# Nanobody mutations against a Sphingomonadales SH3 domain-containing protein

Target sequence, possibly a single domain of the protein: MRLADRVFAPHYAAPVLMVVSRATALRAARESDSDVRTGLVPGDVFEVFELAGGNAWGKAPGCGLVGYLDETALVRASS

Starting nanobody (VHH) sequence: QVQLVESGGGLVQAGGSLRLSCVVSGSISDYSLIGWYRQAPGKQRELVAAILSGGRIVYVDSVKGRFTISKDNAKKTVYLQMNSLKPEDTADYFCNLRDDDYKTNQVWGQGTQVTVSS

Modelled complex:
């Protein structure tokens, strides 16, 4: 898992490719009761920038939205 | 236009093995994600395993080390080898193809039932 360096402009941040394993909400903020931007379904790809506090922060390339979702709804692709 | 047919399900005792097959009427090399999903009675459909574009493979934690997904492009077939089966693996199993990593244009099969008895 890669993390961006916050001291300078990020040197690089390669997102971790993950897949939604069960239906979950892509939310606007870290709080579990924050506004839902869209629903994601099993098989949807999610590009994770950060895992923290039980959330994954990232981008759903299928719909182009960025947001937070429950990290337990994701599985990491193996190489 | 593309059709999927799953087979290989059945009744098996815990600890046993099954091999599921998904025969596709068209080429499987055109799809960005090829996957197996399952749905137990009263539960949501969940991912089991998938092959992504570029050949990367995904397994949910509950099946890692027990299940193996593979494909044979020449036979237009996707497989799920299921070993060390447990009663909690009991479900309808579905094959799914997705046209684009970022779109939900997809094709489902009719499913094949797997029942694992204790």

Numbering is sequential along each chain and follows no antibody scheme. All structures and binding effects described here are computed predictions, not laboratory measurements.

The site includes a hydrophobic patch on the target's strands (Leu17, Val19, Val75), neighbouring loops and the acidic Asp44. The binder's CDR2 covers the patch, its framework meets target Val19, Ser21, Pro42, Gly43 and Val75, and its CDR3 reaches target Asp44, Pro61 and Gly62.

Each trial mutates the reference, the best design so far, and is compared with it. Residues belong to the binder unless marked as the target's.

## Trial 1: p.Leu52Tyr + p.Tyr102Trp

Leu52 in CDR2 rests against target Leu17 and Val19, and Tyr102 in CDR3 against target Pro61 and Gly62. Would these mutations likely compromise the binder's hold?

Result: Yes, severely, by prediction. No reliable binding pose emerges. Larger rings may crowd the interface, though either mutation could be responsible.

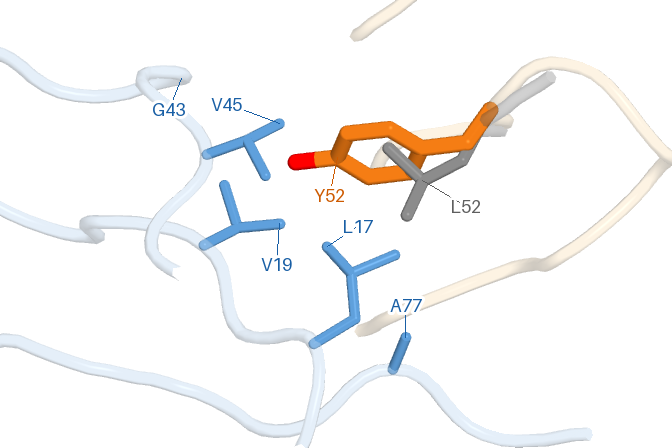
p.Leu52Tyr overlaid on the reference pose near target Leu17, Val19 and Ala77, with the old side chain gray, the new one orange and target residues blue. These views use one predicted model apiece and draw its polar contacts as dashes; only those that persist from model to model count as bonds in the text.

## Trial 2: p.Ile34Met + p.Ser53Thr + p.Thr104Gly

Ile34 (CDR1), Ser53 (CDR2) and Thr104 (CDR3) have no steady contact with the target. Does predicted binding survive intact?

Result: No, it weakens. The replacements make no steady contact either, while Arg56 loses target Ala77 and Tyr102 loses target Pro61. The loops may have shifted.

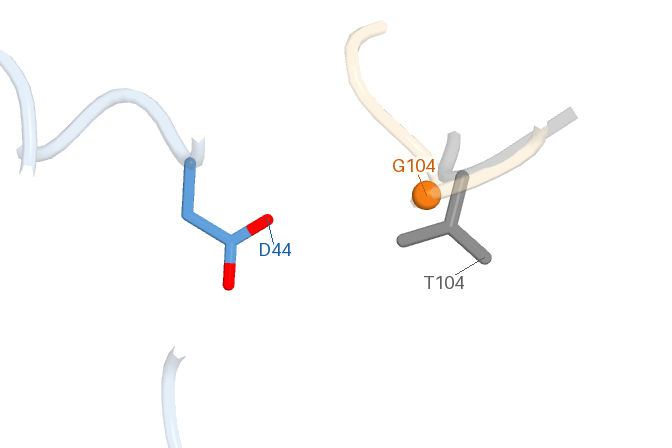
p.Thr104Gly with target Asp44.

## Trial 3: p.Lys103Ser

Lys103 in CDR3 only grazes target Gly62. Is predicted binding lower or higher with serine?

Result: Neither; essentially the same. Ser103 has no lasting contact, and the lysine probably contributes little. The reference stays.

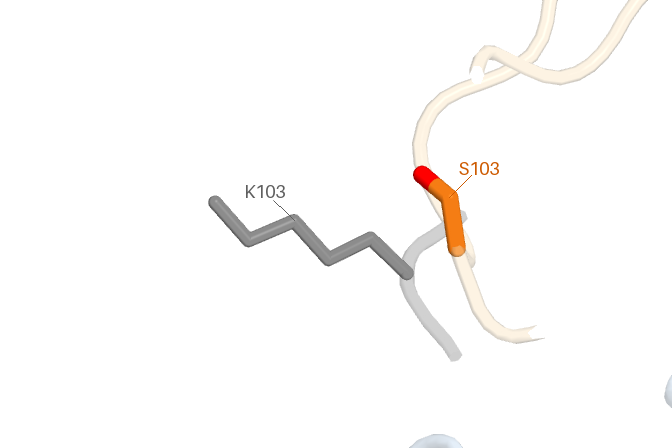
p.Lys103Ser, with no target residue near enough to draw.

## Trial 4: p.Leu52Arg + p.Tyr102His

Leu52 contacts target Leu17 and Val19, while Tyr102 contacts target Pro61 and Gly62. Does modelled binding get worse or better?

Result: Much worse, most likely. The binder finds no convincing placement. A charge on the hydrophobic patch could be costly, but the histidine's part is unknown.

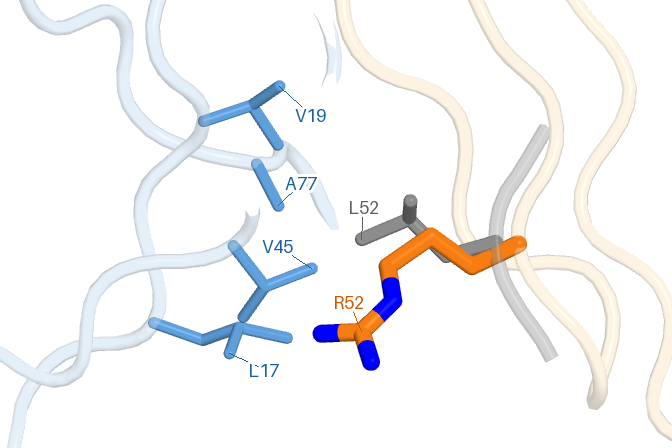
p.Leu52Arg overlaid on the reference pose near target Leu17 and Val19.

## Trial 5: p.Thr104Ile

Thr104 has no steady partner on the target. Which direction does predicted binding move?

Result: Downward. Ile104 also lacks a partner, although Lys103 gains a salt bridge to target Asp44. The contacts do not explain the decline; threonine may help shape CDR3.

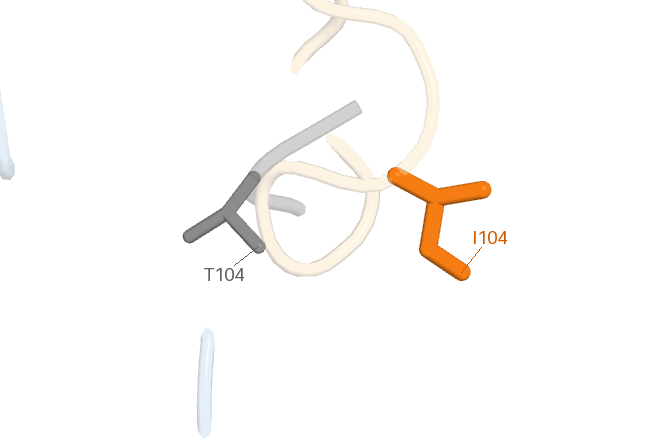
p.Thr104Ile, with the old binder overlaid on the new pose and no target residue near enough to draw.

## Trial 6: p.Tyr102Arg

The Tyr102 ring lies against target Pro61 and Gly62. Is arginine predicted to be harmful or helpful?

Result: Neither, apparently. Arg102 keeps target Gly62 and trades target Pro61 for a salt bridge to target Asp44, while Leu33 picks up target Gly43. Gains and losses may cancel, and the reference stays.

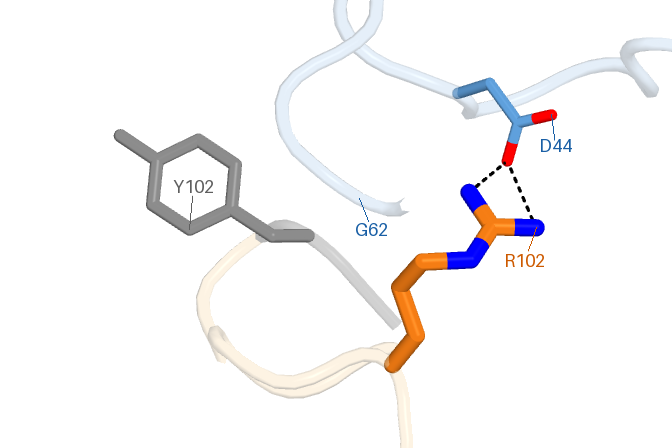
p.Tyr102Arg near target Asp44 and Gly62, with the old binder overlaid on the new pose.

## Trial 7: p.Ile57Pro

Ile57 in CDR2 hydrogen-bonds through its backbone to target Ser78. Would proline likely compromise the hold?

Result: Yes, the predicted loss is large, with no dependable pose. Proline lacks an amide hydrogen and restricts the backbone, which probably disrupts this pairing.

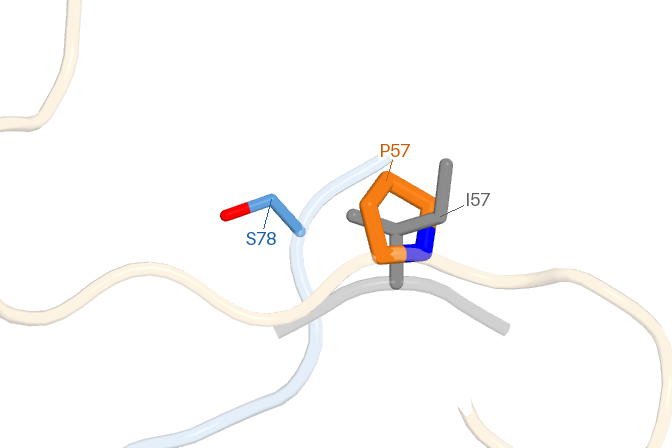
p.Ile57Pro with target Ser78.

## Trial 8: p.Ile57Leu + p.Asp101Glu + p.Lys103Arg

Ile57 pairs with target Ser78. In CDR3, Asp101 brushes target Val45 and Lys103 brushes target Gly62. Does predicted binding survive intact?

Result: Yes, and it improves. Leu57 retains the backbone bonds, Glu101 settles against target Val45, and Arg103 meets target Val41 and forms a salt bridge with target Asp44. Longer reach may help, but no mutation can be credited alone. All three enter the reference.

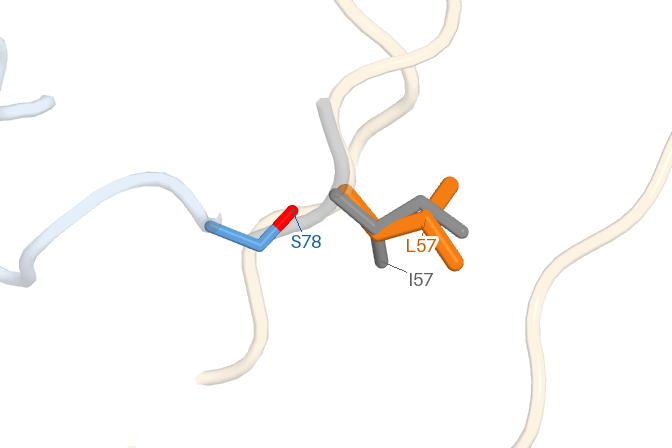
p.Ile57Leu with target Ser78.

## Trial 9: p.Tyr31Phe + p.Val58Ala

Tyr31 in CDR1 has no steady contact; Val58 in CDR2 touches target Val19, Val75 and Ala77. Is predicted binding lower or higher afterwards?

Result: Higher. Phe31 still has no steady partner, and Ala58 keeps target Val19 and Ala77. Leu52 regains target Leu17, while Leu57 loses one bond to target Ser78. A smaller residue may seat CDR2 better, though Phe31 could contribute. Both mutations carry forward.

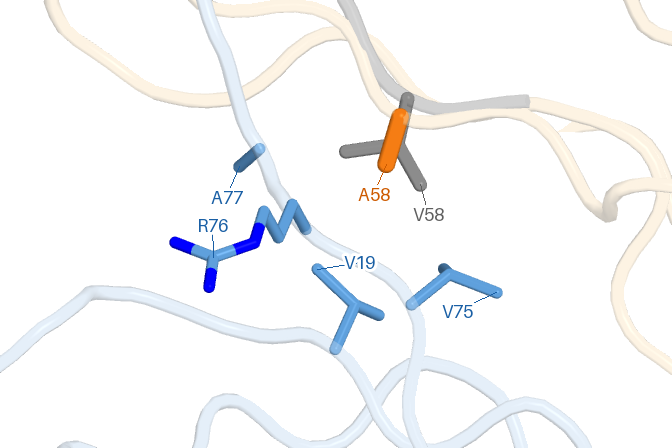
p.Val58Ala with target Val19, Val75 and Ala77.

## Trial 10: p.Asp30Ser

Asp30 in CDR1 makes no lasting contact with the target. Does modelled binding get worse or better?

Result: Most likely neither. Ser30 also stays clear, so this charge seems unimportant to the interface. The reference stays.

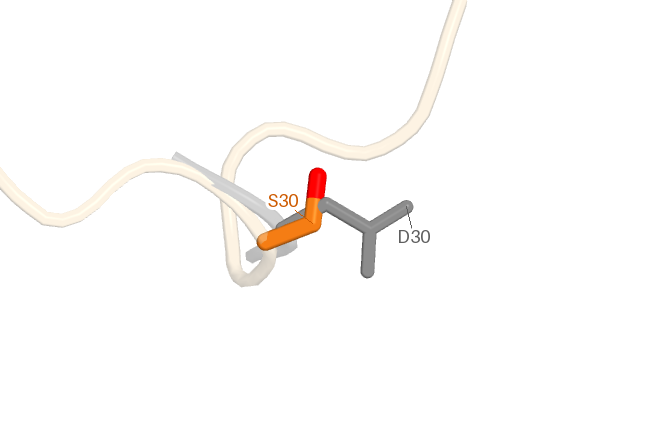
p.Asp30Ser, with no target residue near enough to draw.

## Trial 11: p.Ser32Phe

Ser32 in CDR1 has no steady target partner. Which direction does predicted binding move?

Result: Upward. Phe32 lies against target Val45, probably covering hydrophobic surface that serine cannot reach. This design becomes the reference.

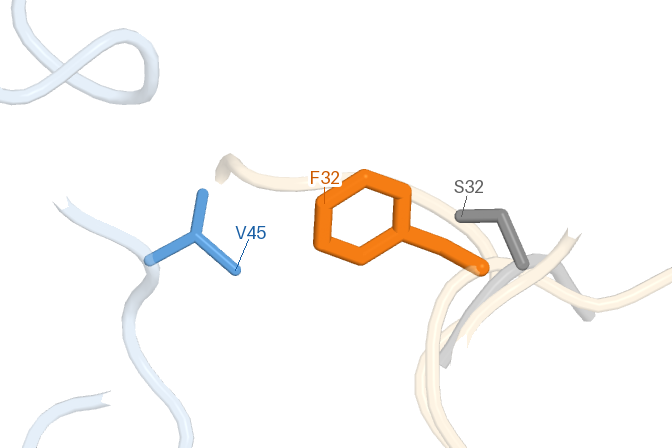
p.Ser32Phe with target Val45.

## Trial 12: p.Phe32Leu + p.Leu33Glu + p.Tyr102Lys

In the reference, Phe32 touches target Val45, its neighbour Leu33 touches target Gly43, and Tyr102 touches target Gly62. Is this set predicted to be harmful or helpful?

Result: Very harmful, apparently. Leu32 loses its contact, Glu33 only skims target Gly43 and Val45, and Lys102 skims target Gly62. Leu52 also loses target Ala77. Thinner packing, plus a new acid near an acidic site, may be the cause.

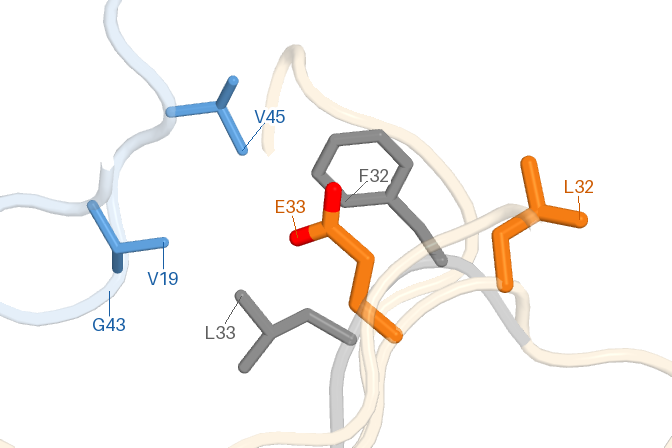
p.Leu33Glu + p.Phe32Leu with target Val19, Gly43 and Val45.

## Trial 13: p.Arg56Ser + p.Arg103Gly

Arg56 in CDR2 lies against target Ala77 and Ser78. Arg103 contacts target Val41, hydrogen-bonds to the target Gly39 backbone and forms a salt bridge with target Asp44. Would these mutations likely compromise the hold?

Result: Unlikely; the predicted hold stays about the same. Ser56 keeps both partners, while Gly103 keeps none. Arg98 adds packing on target Asp44, and Leu33 replaces Ala58 against target Val19, perhaps compensating, although Glu101 nears the like-charged target Glu47. The reference stays.

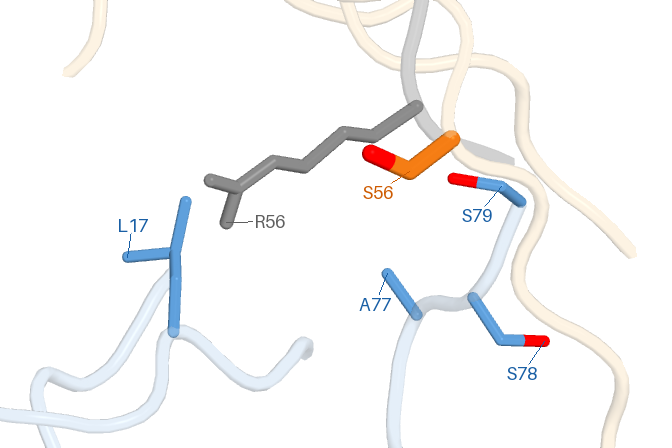
p.Arg56Ser with target Ala77, Ser78 and Ser79.

## Trial 14: p.Phe32Trp + p.Arg56Val + p.Arg98Lys

Phe32 meets target Val45, and Arg56 meets target Ala77 and Ser78. Arg98 in CDR3 hydrogen-bonds to the backbone of target Pro42 and Gly43 and forms a salt bridge with target Asp44. Does predicted binding survive intact?

Result: No, it weakens sharply. Trp32 and Val56 retain their contacts, but Lys98 merely grazes target Pro42. Lysine cannot match arginine's spread of hydrogen-bond donors, making it the likeliest cause, though it is not tested alone.

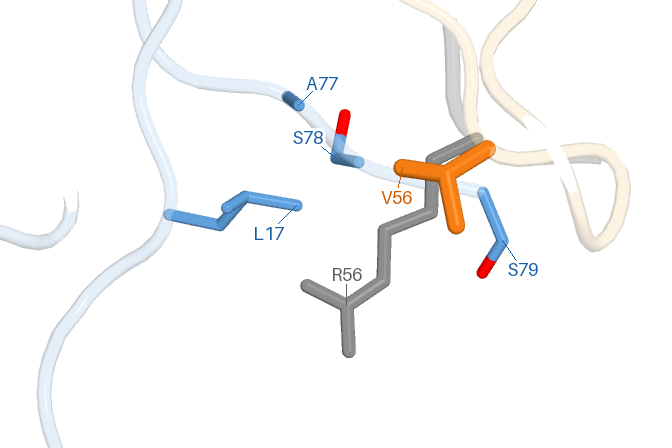
p.Arg56Val with target Ala77, Ser78 and Ser79.

## Trial 15: p.Ala58Glu + p.Tyr59Phe

Ala58 sits against target Val19 and Ala77, while Tyr59 in CDR2 brushes target Val75. Is predicted binding lower or higher afterwards?

Result: Far lower, with no credible pose. Forcing a long, charged side chain into the hydrophobic patch seems a likelier cause than removing tyrosine's hydroxyl.

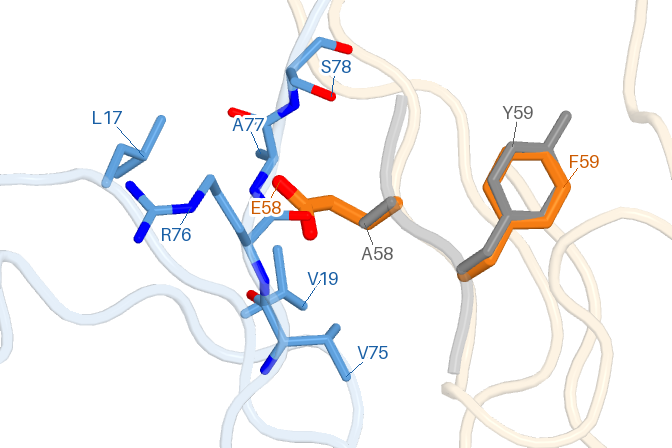
p.Ala58Glu + p.Tyr59Phe overlaid on the reference pose near target Val19, Val75 and Ala77.

## Trial 16: p.Leu57Ala + p.Glu101Leu + p.Arg103Met

Leu57 pairs with the target Ser78 backbone, Glu101 now touches target Pro61, and Arg103 engages target Gly39, Val41 and Asp44. Does modelled binding get worse or better?

Result: Worse, most likely. Ala57 and Leu101 keep those contacts, while Met103 moves to target Val45. Leu52 loses target Ala77 and Ala58 loses target Val19, which Leu33 picks up; Tyr102 gains target Pro61. Since glycine at 103 is tolerated in trial 13, the lost salt bridge seems insufficient as an explanation.

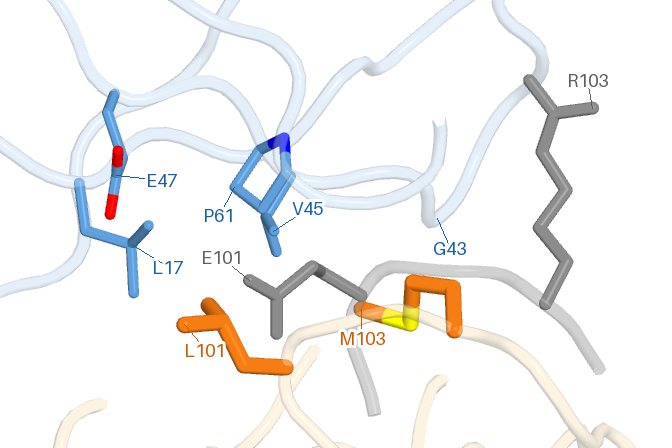
p.Arg103Met + p.Glu101Leu near target Val45, Glu47 and Pro61, with the old binder overlaid on the new pose.

## Trial 17: p.Phe32Tyr

Phe32 rests on target Val45. Which direction does predicted binding move with an added hydroxyl?

Result: Nowhere; it stays about flat. Tyr32 keeps the contact, suggesting that the shared ring is what counts. Arg98 loses its bond to target Pro42 and its packing on target Gly43 without evident cost. The reference stays.

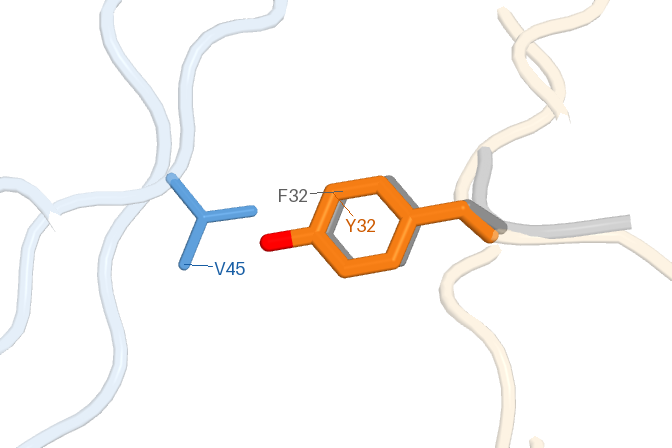
p.Phe32Tyr with target Val45.

## Trial 18: p.Leu52Asn + p.Tyr59Val + p.Tyr102His

Leu52 covers target Leu17, Val19 and Ala77, Tyr59 grazes target Val75, and Tyr102 touches target Gly62. Is this set predicted to be harmful or helpful?

Result: Strongly harmful, apparently, leaving no trustworthy pose. Polar asparagine probably suits the patch poorly. However, every Leu52 replacement comes with a Tyr102 mutation, so its role remains an inference.

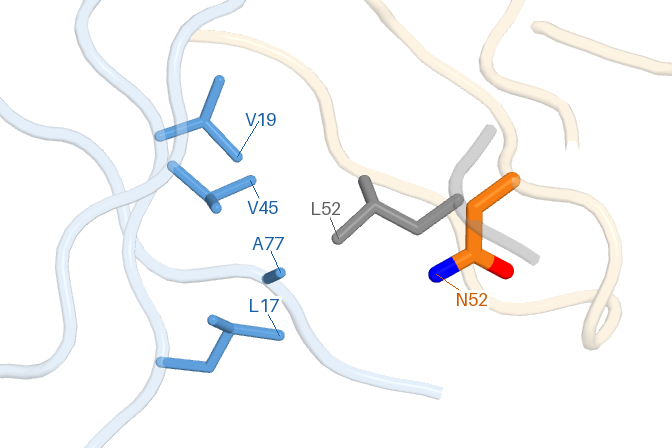
p.Leu52Asn overlaid on the reference pose near target Leu17, Val19 and Ala77.

## Trial 19: p.Arg103Ser

Arg103 reaches target Gly39, Val41 and Asp44. Would serine likely compromise the hold?

Result: Unlikely; the predicted hold is about unchanged. Ser103 only brushes target Asp44, and Leu33 again replaces Ala58 against target Val19. Arg103 appears dispensable despite its contacts, perhaps because Arg98 already pairs with target Asp44. The reference stays.

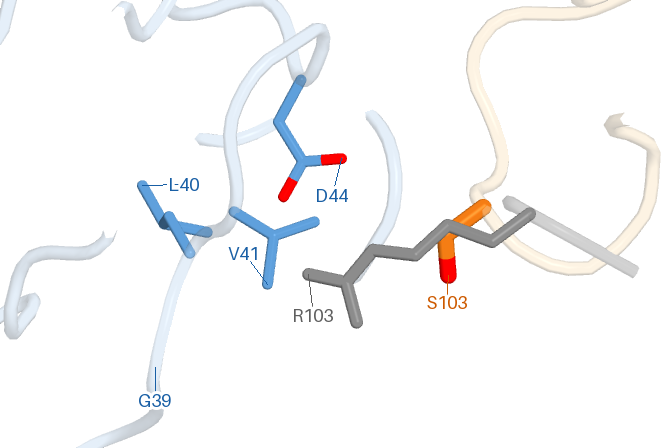
p.Arg103Ser with target Gly39, Val41 and Asp44.

## The overall best design

The best design comes from trial 11 and carries p.Tyr31Phe + p.Ser32Phe + p.Ile57Leu + p.Val58Ala + p.Asp101Glu + p.Lys103Arg. It is predicted to bind far better than the starting nanobody, with a confidently modelled interface.

Final sequence: QVQLVESGGGLVQAGGSLRLSCVVSGSISDFFLIGWYRQAPGKQRELVAAILSGGRLAYVDSVKGRFTISKDNAKKTVYLQMNSLKPEDTADYFCNLRDDEYRTNQVWGQGTQVTVSS

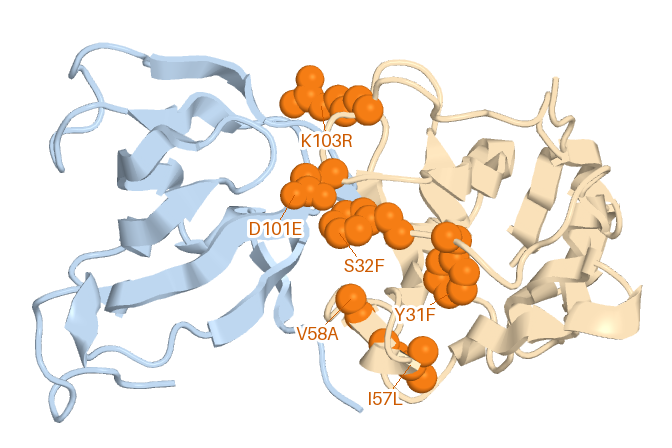
The whole final complex, with the target pale blue, the binder pale orange and side chains that differ from the start as orange spheres.

## What this target wants from a binder

The predictions favor nonpolar cover for target Leu17, Val19 and Ala77, supplied by leucine at 52 and a small residue such as alanine at 58. Position 57 needs a backbone free to pair with target Ser78. Phenylalanine or tyrosine at 32 suits target Val45, and arginine at 98 appears to anchor the target's Pro42 to Asp44 turn. Framework Tyr37, Leu47 and Val60 also carry the interface, though they are never varied.

Positions 30, 56 and 103 tolerate serine, and 102 tolerates arginine, without predicted gain. An extra salt bridge to target Asp44 does not reliably help.

The predictions disfavor proline at 57 and isoleucine at 104. On the less certain evidence of combined mutations, they also argue against bulky or polar residues at 52, glutamate at 33 or 58, and lysine at 98.